The target is prefoldin subunit beta from Euryarchaeota, and the binder is a 124-residue nanobody, numbered sequentially rather than by an antibody scheme. Nothing here is measured: all structures and binding effects are computational predictions.

Target sequence: MPENIQQELMQFQQLQSQYQIIVSQLQSLKLEINETEAALAELSKTENPVVYKSIGSILVKSEKADMLDDLNKKKESISIRITTIEKQEDRVKKKLEEMQKNLQKALGGQPASS

Starting design: QVQLVESGGGLVQAGGSLRLSCAASRRTFIADIMAWFRQAPGKEREFVAKIEWDDGSTTYGDSVKGRFTISRDNAEYLVYLQMDSLKPEDTAVYYCAAAFWADDAESETEYLYWGQGTQVTVSS

Co-folded model of the target and the binder:
């Protein structure tokens, strides 16, 4: 293979690895926001102004109002991060598709070897 | 995992200069935006500069504009931050960051890859 094709193939393989990291991070954030939303839903059902926050193996007394505020801020932060990462996932996916098309065109001009 | 690694930090007198470098742990690393952030003790992380790969455009934070220059070396896949006319207020840990897209490139939440940082100390 010409050296410029070999370099582009190596960059393509590296970008595929970067894409998998992005997808994994996005999946983790989506799980975390789902858990945050579930906690908000359960917390909204209680009328007790005092709740307990689990920190490791201990429970810490907290005000319901403070917990609601913290969870809503967490939800908003995660939502913004998800939106940002989804745009980057889309851009990387488009880059991979363009690189694949270019590599197929370049390799299609060479004799079949496999 | 890909890691960004900063270098070139140190102690310098006010009015002096330093050049920071940022390299990826893998030479085939790709990003569309590279940026520098800094964090002084007790402060939030602050945007310093960014460079966009496709058109080479640069943006600077107001506190460093005219004194700092972000650049890249295409052959070595490196990003630099040339810091001139340094002030004690520039004392901070400087971080390299990378992303594929940013609606607000000055927001740290837009960046996917981060270095561990390099200390810059400017003595008066």
């Amino acid at each position: 293979m010409p050296e410029n094709i070999q370099q582009e193939l190596m960059q393509f393989q590296q970008l595929q690895s970067q894409y998998q990291i992005i997808v994994s991070q996005l999946q983790s954030l989506k799980l975390e926001i789902n858990e945050t939303e579930a906690a908000l839903a359960e917390l909204s059902k209680t009328e007790n102004p005092v709740v307990y926050k689990s920190i490791g193996s201990i429970l810490v007394k907290s005000e319901k109002a403070d917990m609601l505020d913290d969870l809503n801020k967490k939800k908003e932060s995660i939502s913004i991060r998800i939106t940002t990462i989804e745009k980057q996932e889309d851009r990387v996916k488009k880059k991979l598709e363009e690189m694949q098309k270019n590599l197929q065109k370049a390799l299609g001009g060479q004799p079949a070897s496999s | 995992q890909v890691q960004l690694v900063e270098s070139g930090g140190g102690l310098v007198q006010a009015g002096g200069s330093l050049r920071l470098s940022c390299a990826a742990s893998r030479r085939t690393f790709i990003a569309d935006i590279m940026a520098w952030f800094r964090q002084a003790p007790g402060k939030e992380r602050e945007f310093v500069a960014k460079i966009e790969w496709d058109d080479g455009s640069t943006t600077y934070g107001d506190s460093v504009k005219g004194r700092f220059t972000i650049s890249r070396d295409n052959a070595e896949y490196l990003v630099y931050l040339q810091m001139d006319s340094l002030k004690p207020e520039d004392t901070a840990v400087y971080y390299c960051a990378a992303a594929f897209w940013a609606d607000d490139a000055e927001s740290e939440t837009e960046y996917l890859y981060w270095g561990q940082g390099t200390q810059v100390t400017v003595s008066s």

The starting design sits across two helical stretches of the target. In CDR1, Thr28, Phe29 and Ile30 lie along the target's Met10 to Gln18, while Asp32 forms salt bridges with its Arg91 and Lys95. In CDR3, Phe100 and Leu112 span both stretches, and Trp101, Asp103 and Glu110 meet the target between Thr84 and Arg91. Each mutant is made from the running best, initially this design.

## Mutant 1

The mutations are Asp32 to Thr, Phe100 to Trp and Asp103 to Ser. The aspartates pair with the target's Arg91, Lys95 and Lys87, and Phe100 packs against its Leu15, Ile22, Gln88 and Val92. The predicted effect on affinity is severely detrimental, and no reliable pose emerges. Lost charges or the larger ring could each be responsible.

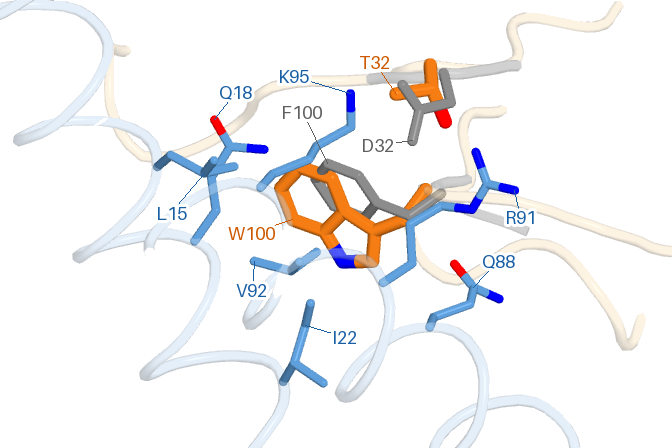
Phe100 to Trp and Asp32 to Thr, laid onto the earlier pose near the target's Leu15, Arg91 and Lys95, with old side chains gray, new ones orange and target residues blue. Throughout, dashed lines are the polar contacts of just the one model drawn; the text goes by what most predictions agree on, which may be fewer bonds.

## Mutant 2

Phe100 to Leu alone changes the ring lying against the target's Leu15, Ile22, Gln88 and Val92. Predicted binding goes down, and the pose becomes uncertain. Leucine is still hydrophobic, so the site probably needs the ring's size or flat shape too.

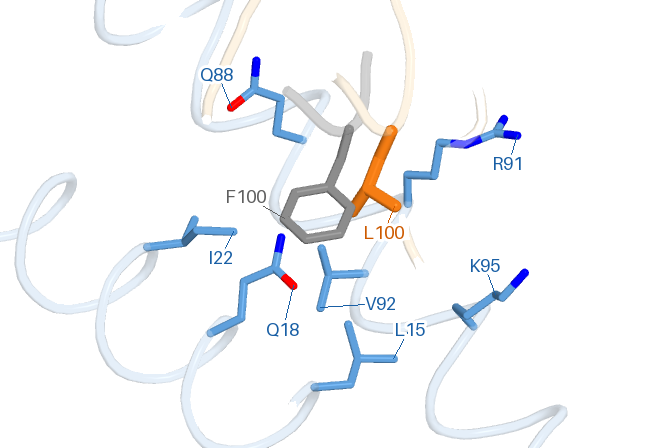
Phe100 to Leu among the target's Leu15, Ile22, Gln88 and Val92.

## Mutant 3

Thr28 to Val accompanies Thr109 to Asn. Thr28 rests on the target's Met10 and Gln14, while Thr109 only grazes its Thr84. Computed affinity increases, making this the running best.

Val28 keeps the packing and adds a backbone hydrogen bond to the target's Gln14, and Asn109 makes one to its Arg81. The binder's Val2 also gains contact with the target's Ile21, and Tyr113 bonds to the backbone of its Gln18. The gain may reflect better seating overall and cannot be assigned to either mutation.

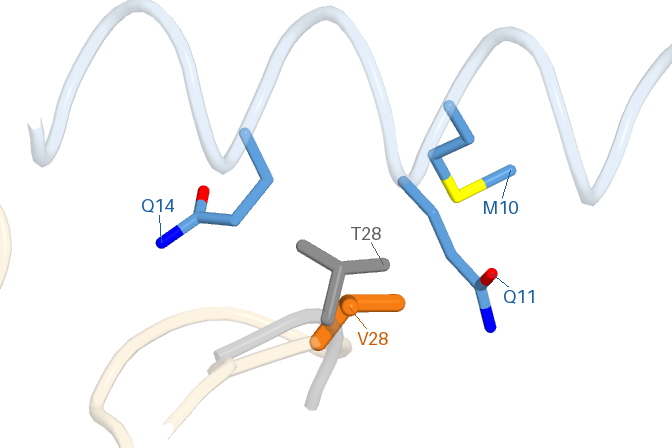
Thr28 to Val beside the target's Met10, Gln11 and Gln14.

## Mutant 4

Leu112 to Trp enlarges a residue that packs against the target's Ile22, Ile85 and Gln88 and makes a backbone hydrogen bond to its Gln25. This binder is predicted to engage the target far less tightly than the running best does. It cannot be placed with confidence, plausibly because the indole is too bulky for the space between the helices.

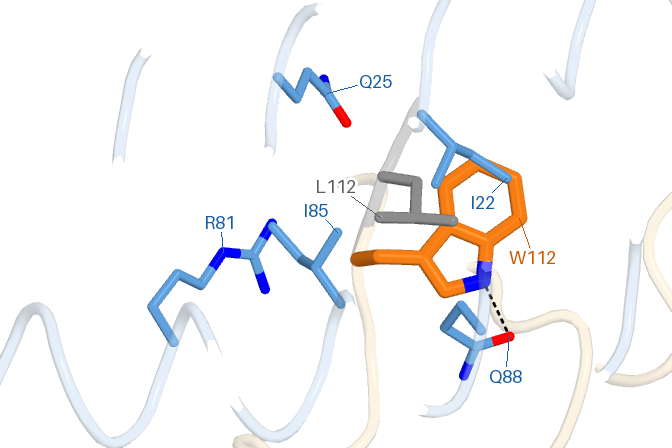
Leu112 to Trp near the target's Ile22, Gln25, Ile85 and Gln88.

## Mutant 5

This mutant combines Val28 to Ile, Phe100 to Ala and Glu110 to Gly. Val28 touches the target's Met10 and Gln14, Phe100 covers the patch around its Leu15 and Val92, and Glu110 contacts its Thr84 and Gln88. The expected effect on affinity is strongly detrimental, with no dependable pose. Removing the ring is a likely cause given mutant 2, though the other mutations may contribute.

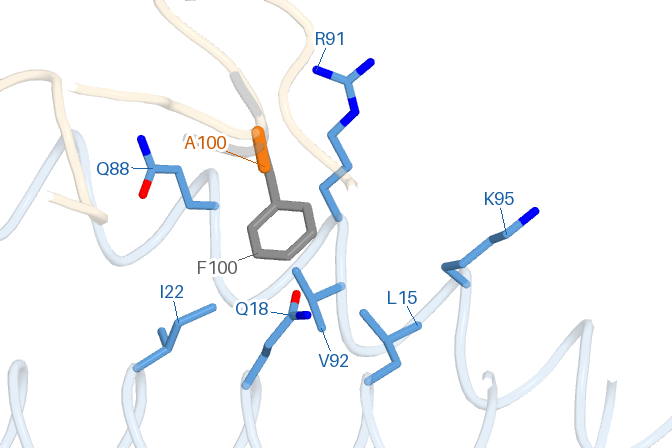
Phe100 to Ala among the target's Leu15, Ile22, Gln88 and Val92.

## Mutant 6

Phe29 to Ile, Leu112 to Val and Tyr113 to Asn come together. Phe29 lies on the target's Gln18, Leu112 on its Ile22 and Ile85, and Tyr113 on its Gln18 and Ile21. Modelled binding goes down sharply, and the binder finds no clear position. All three side chains shrink, which probably sacrifices packing.

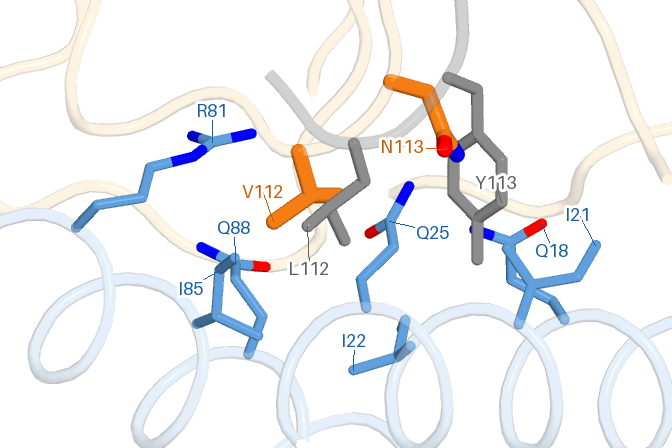
Leu112 to Val and Tyr113 to Asn near the target's Gln18, Ile21, Ile22 and Ile85.

## Mutant 7

The mutations are Arg27 to Gly, Phe29 to Ser and Asp103 to Asn. Arg27 has no lasting target contact, Phe29 touches the target's Gln18, and Asp103 pairs with its Lys87. Predicted affinity decreases greatly, leaving the pose unresolved. A looser CDR1, the missing ring or the neutralized charge could each explain it.

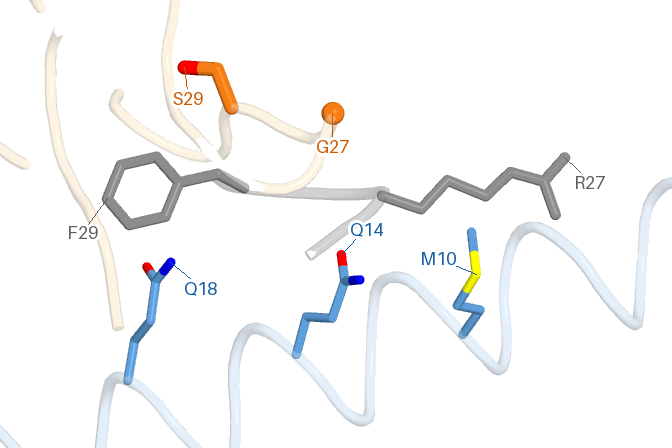
Phe29 to Ser and Arg27 to Gly near the target's Met10, Gln14 and Gln18.

## Mutant 8

Phe29 to Tyr joins Phe100 to Leu and Leu112 to Ala. Phe29 meets the target's Gln18, while Phe100 and Leu112 both pack against its Ile22 and Gln88. The mutant is expected to bind much less tightly than the running best and has no trustworthy pose. The drop is larger than with Phe100 to Leu alone in mutant 2, so trimming Leu112 may add to the cost, although Tyr29 and the changed background could also matter.

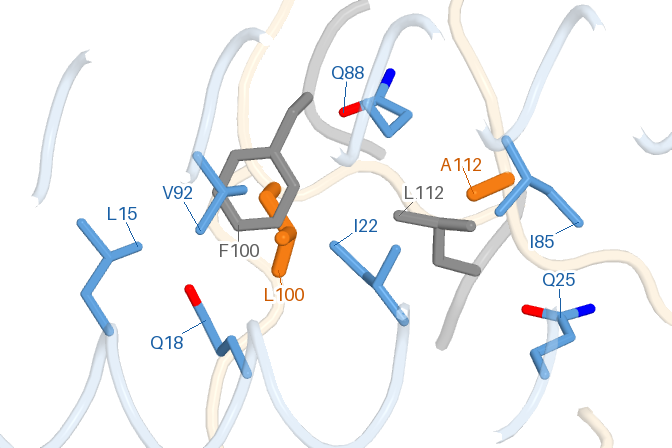
Phe100 to Leu and Leu112 to Ala near the target's Leu15, Ile22, Ile85 and Val92.

## Mutant 9

Phe100 to Met is paired with Glu108 to Ser. Phe100 sits against the target's Leu15, Ile22 and Val92, whereas Glu108 only brushes its Arg81. The computed effect on affinity is heavily detrimental, and the placement is uncertain. Flexible methionine may be a poor substitute for a rigid ring, though losing an acid near an arginine could also count.

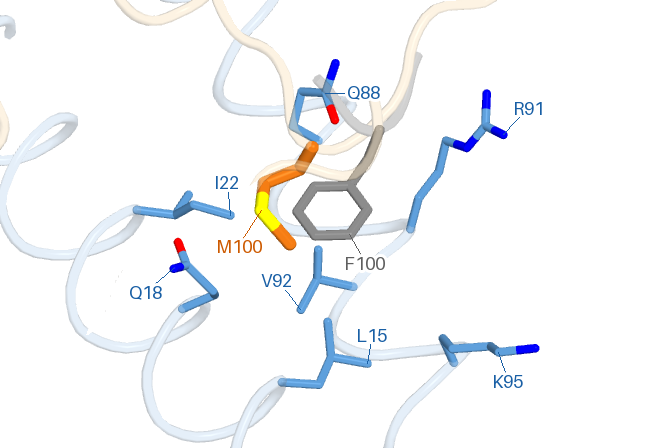
Phe100 to Met among the target's Leu15, Ile22, Gln88 and Val92.

## Mutant 10

Leu112 to Gly removes the side chain resting on the target's Ile22, Ile85 and Gln88. Predicted binding goes down steeply, and no convincing pose remains. Glycine probably leaves a hydrophobic gap and loosens the loop. Together with mutant 4, this suggests a site that needs a medium-sized side chain.

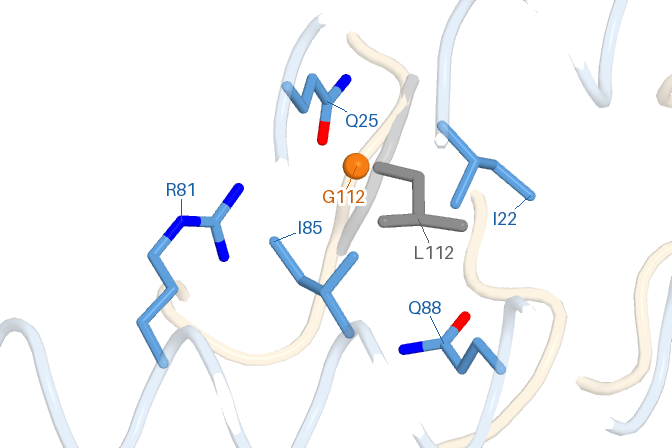
Leu112 to Gly, laid onto the earlier pose near the target's Ile22, Ile85 and Gln88.

## Mutant 11

Tyr113 to Asn now appears alone. The tyrosine packs against the target's Gln18 and Ile21 and hydrogen-bonds to the Gln18 backbone. Modelled affinity decreases markedly, with no reliable pose. Asparagine can form hydrogen bonds but presumably lacks the reach and surface needed here. This mutation could account for mutant 6 by itself.

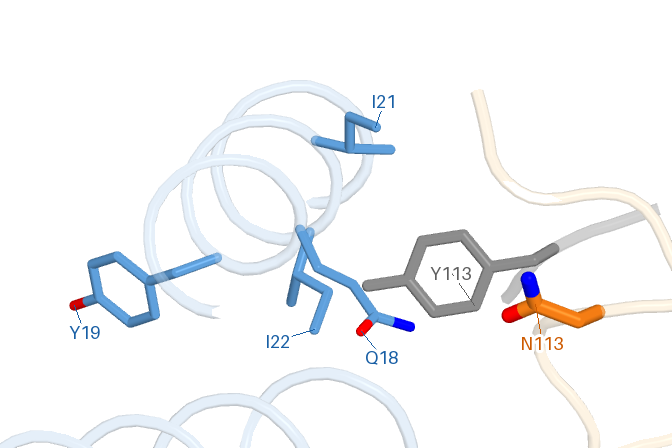
Tyr113 to Asn beside the target's Gln18, Tyr19, Ile21 and Ile22.

## Mutant 12

Trp101 to Gly removes a ring that lies on the target's Lys87, at a position whose backbone bonds to its Gln88. This binder is predicted to engage the target more tightly and becomes the running best.

Gly101 keeps the backbone bond. The binder's Asp103 now pairs with the target's Arg91, Ile30 reaches its Gln14, and Asn109 packs against its Ile80. Meanwhile Asp32 lets go of Arg91, and the Val2 and Phe29 contacts disappear. The likely reading is that position 101 works through its backbone, and that shedding the indole lets CDR3 settle differently.

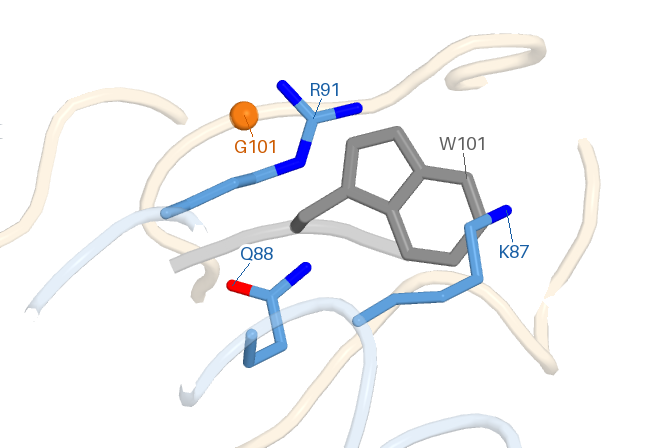
Trp101 to Gly beside the target's Lys87, Gln88 and Arg91.

## Mutant 13

Asp32 to Gln comes with Asn109 to His. Asp32 pairs with the target's Lys95, while Asn109 packs against its Ile80 and makes a backbone hydrogen bond to its Thr84. The predicted effect on affinity is detrimental.

His109 preserves the asparagine's contacts, but Gln32 holds none steadily. Val28 loses its bond and Ile30 its packing to the target's Gln14, although Gly101 gains a backbone bond to its Arg91. The lost salt bridge is the likelier cause, but it is not isolated.

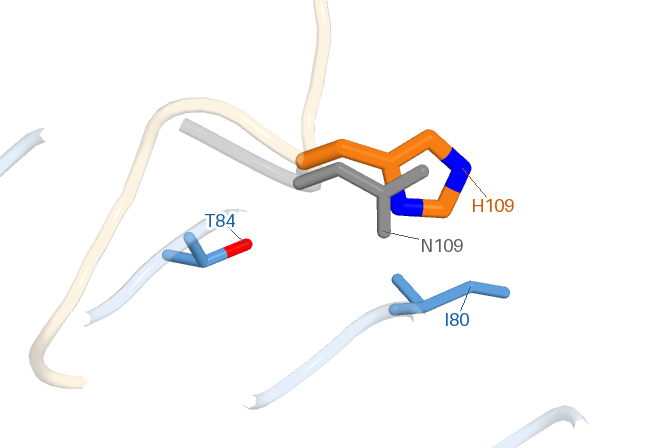
Asn109 to His beside the target's Ile80 and Thr84.

## Mutant 14

Ala99 to Gly alters a residue that scarcely reaches the target's Gln88. Computed binding stays about where it was, and the running best is retained. Gly99 is equally peripheral, and Phe100 gains packing against the target's Arg91 with no evident benefit. The methyl group seems to matter little.

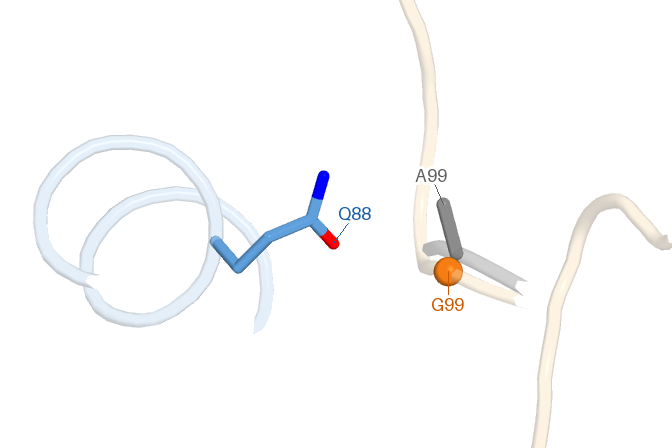
Ala99 to Gly near the target's Gln88.

## Mutant 15

Val28 to Thr restores the starting residue, alongside Ala31 to Val and, in CDR2, Asp54 to Lys. Val28 packs against the target's Gln14 and bonds to it through the backbone, while the other two have no steady target contact. Predicted affinity increases, and all three mutations enter the running best.

Thr28 packs against and hydrogen-bonds to the target's Gln14, which suits a small polar side chain, and Phe100 regains contact with its Ile22. Val31 and Lys54 make no lasting target contact, so any contribution is probably indirect. The contacts do not show which mutation matters.

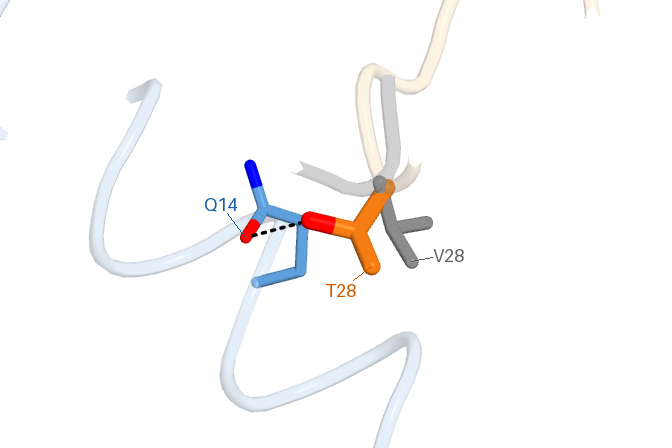
Val28 to Thr beside the target's Gln14.

## Mutant 16

Asp103 to Trp replaces the acid paired with the target's Arg91. The mutant is expected to bind less tightly than the running best. Trp103 packs against the target's Lys87 and Arg91, but lying along these basic side chains apparently does not make up for the salt bridge.

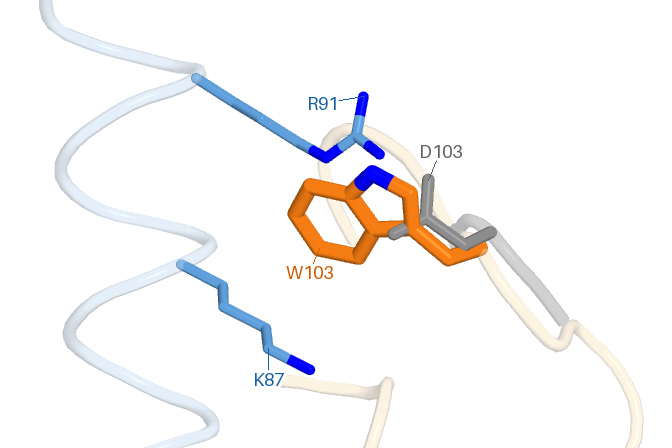
Asp103 to Trp beside the target's Lys87 and Arg91.

## Mutant 17

Gly101 to Pro is combined with Asn109 to Thr. Gly101 bonds through its backbone to the target's Gln88, and Asn109 contacts its Ile80 and Thr84. The modelled effect on affinity is strongly detrimental.

Pro101 bonds to the target's Arg91 instead, and Thr109 keeps the Thr84 bond but loses the Ile80 packing. Phe100 exchanges the target's Ile22 for its Lys95. Proline restricts the backbone and has no amide hydrogen, so it may displace the neighboring ring, though Thr109 could share the blame.

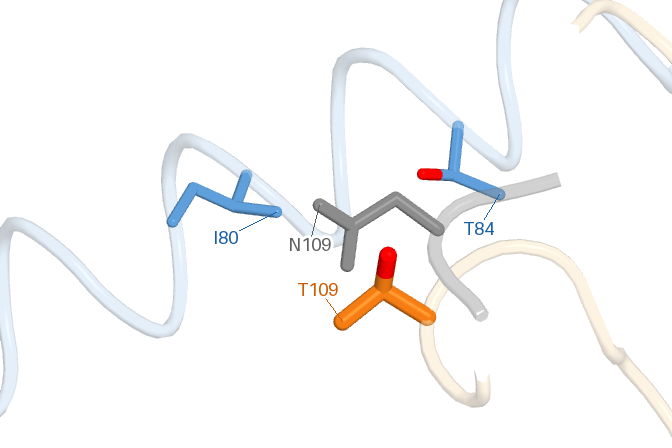
Asn109 to Thr beside the target's Ile80 and Thr84.

## The final design

The overall best is mutant 15, which differs from the start by Ala31 to Val, Asp54 to Lys, Trp101 to Gly and Thr109 to Asn. Its predicted binding is far better than the starting design's, and its interface is modelled with moderate confidence.

Final sequence: QVQLVESGGGLVQAGGSLRLSCAASRRTFIVDIMAWFRQAPGKEREFVAKIEWKDGSTTYGDSVKGRFTISRDNAEYLVYLQMDSLKPEDTAVYYCAAAFGADDAESENEYLYWGQGTQVTVSS

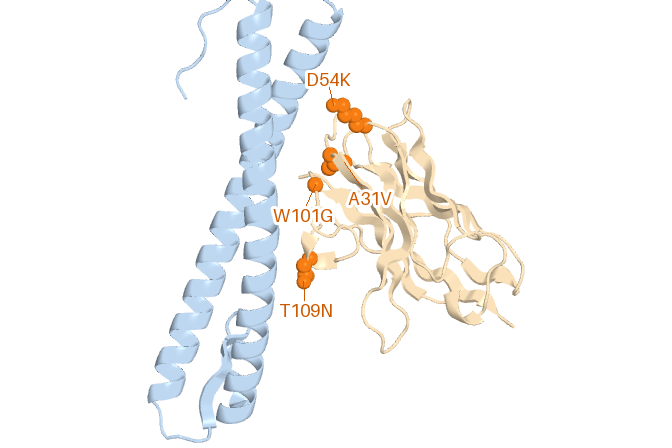
The whole final complex, with the target pale blue, the binder pale orange and side chains that differ from the start as orange spheres.

The predictions favor a hydrophobic center with Phe100 against the target's Leu15, Ile22 and Val92, and Leu112 against its Ile22 and Ile85. Every mutant altering either position, whether larger or smaller, fares worse. They also favor keeping Tyr113, although it is not among the final model's main contacts. In CDR1, Ile30 covers the target's Gln11, Gln14 and Leu15 but is never varied, and position 28 accommodates threonine or valine.

Around that center, the predictions favor acids facing the target's basic residues: Asp32 with Lys95, Asp103 with Arg91 and Glu110 with Lys87. Only Asp103 is tested alone. Glycine is preferred to tryptophan at 101, where the backbone bonds to the target's Gln88, and asparagine suits 109 beside its Ile80 and Thr84. The changes to avoid are resizing Phe100 or Leu112, shortening Tyr113, removing those acids and, less certainly, placing proline at 101.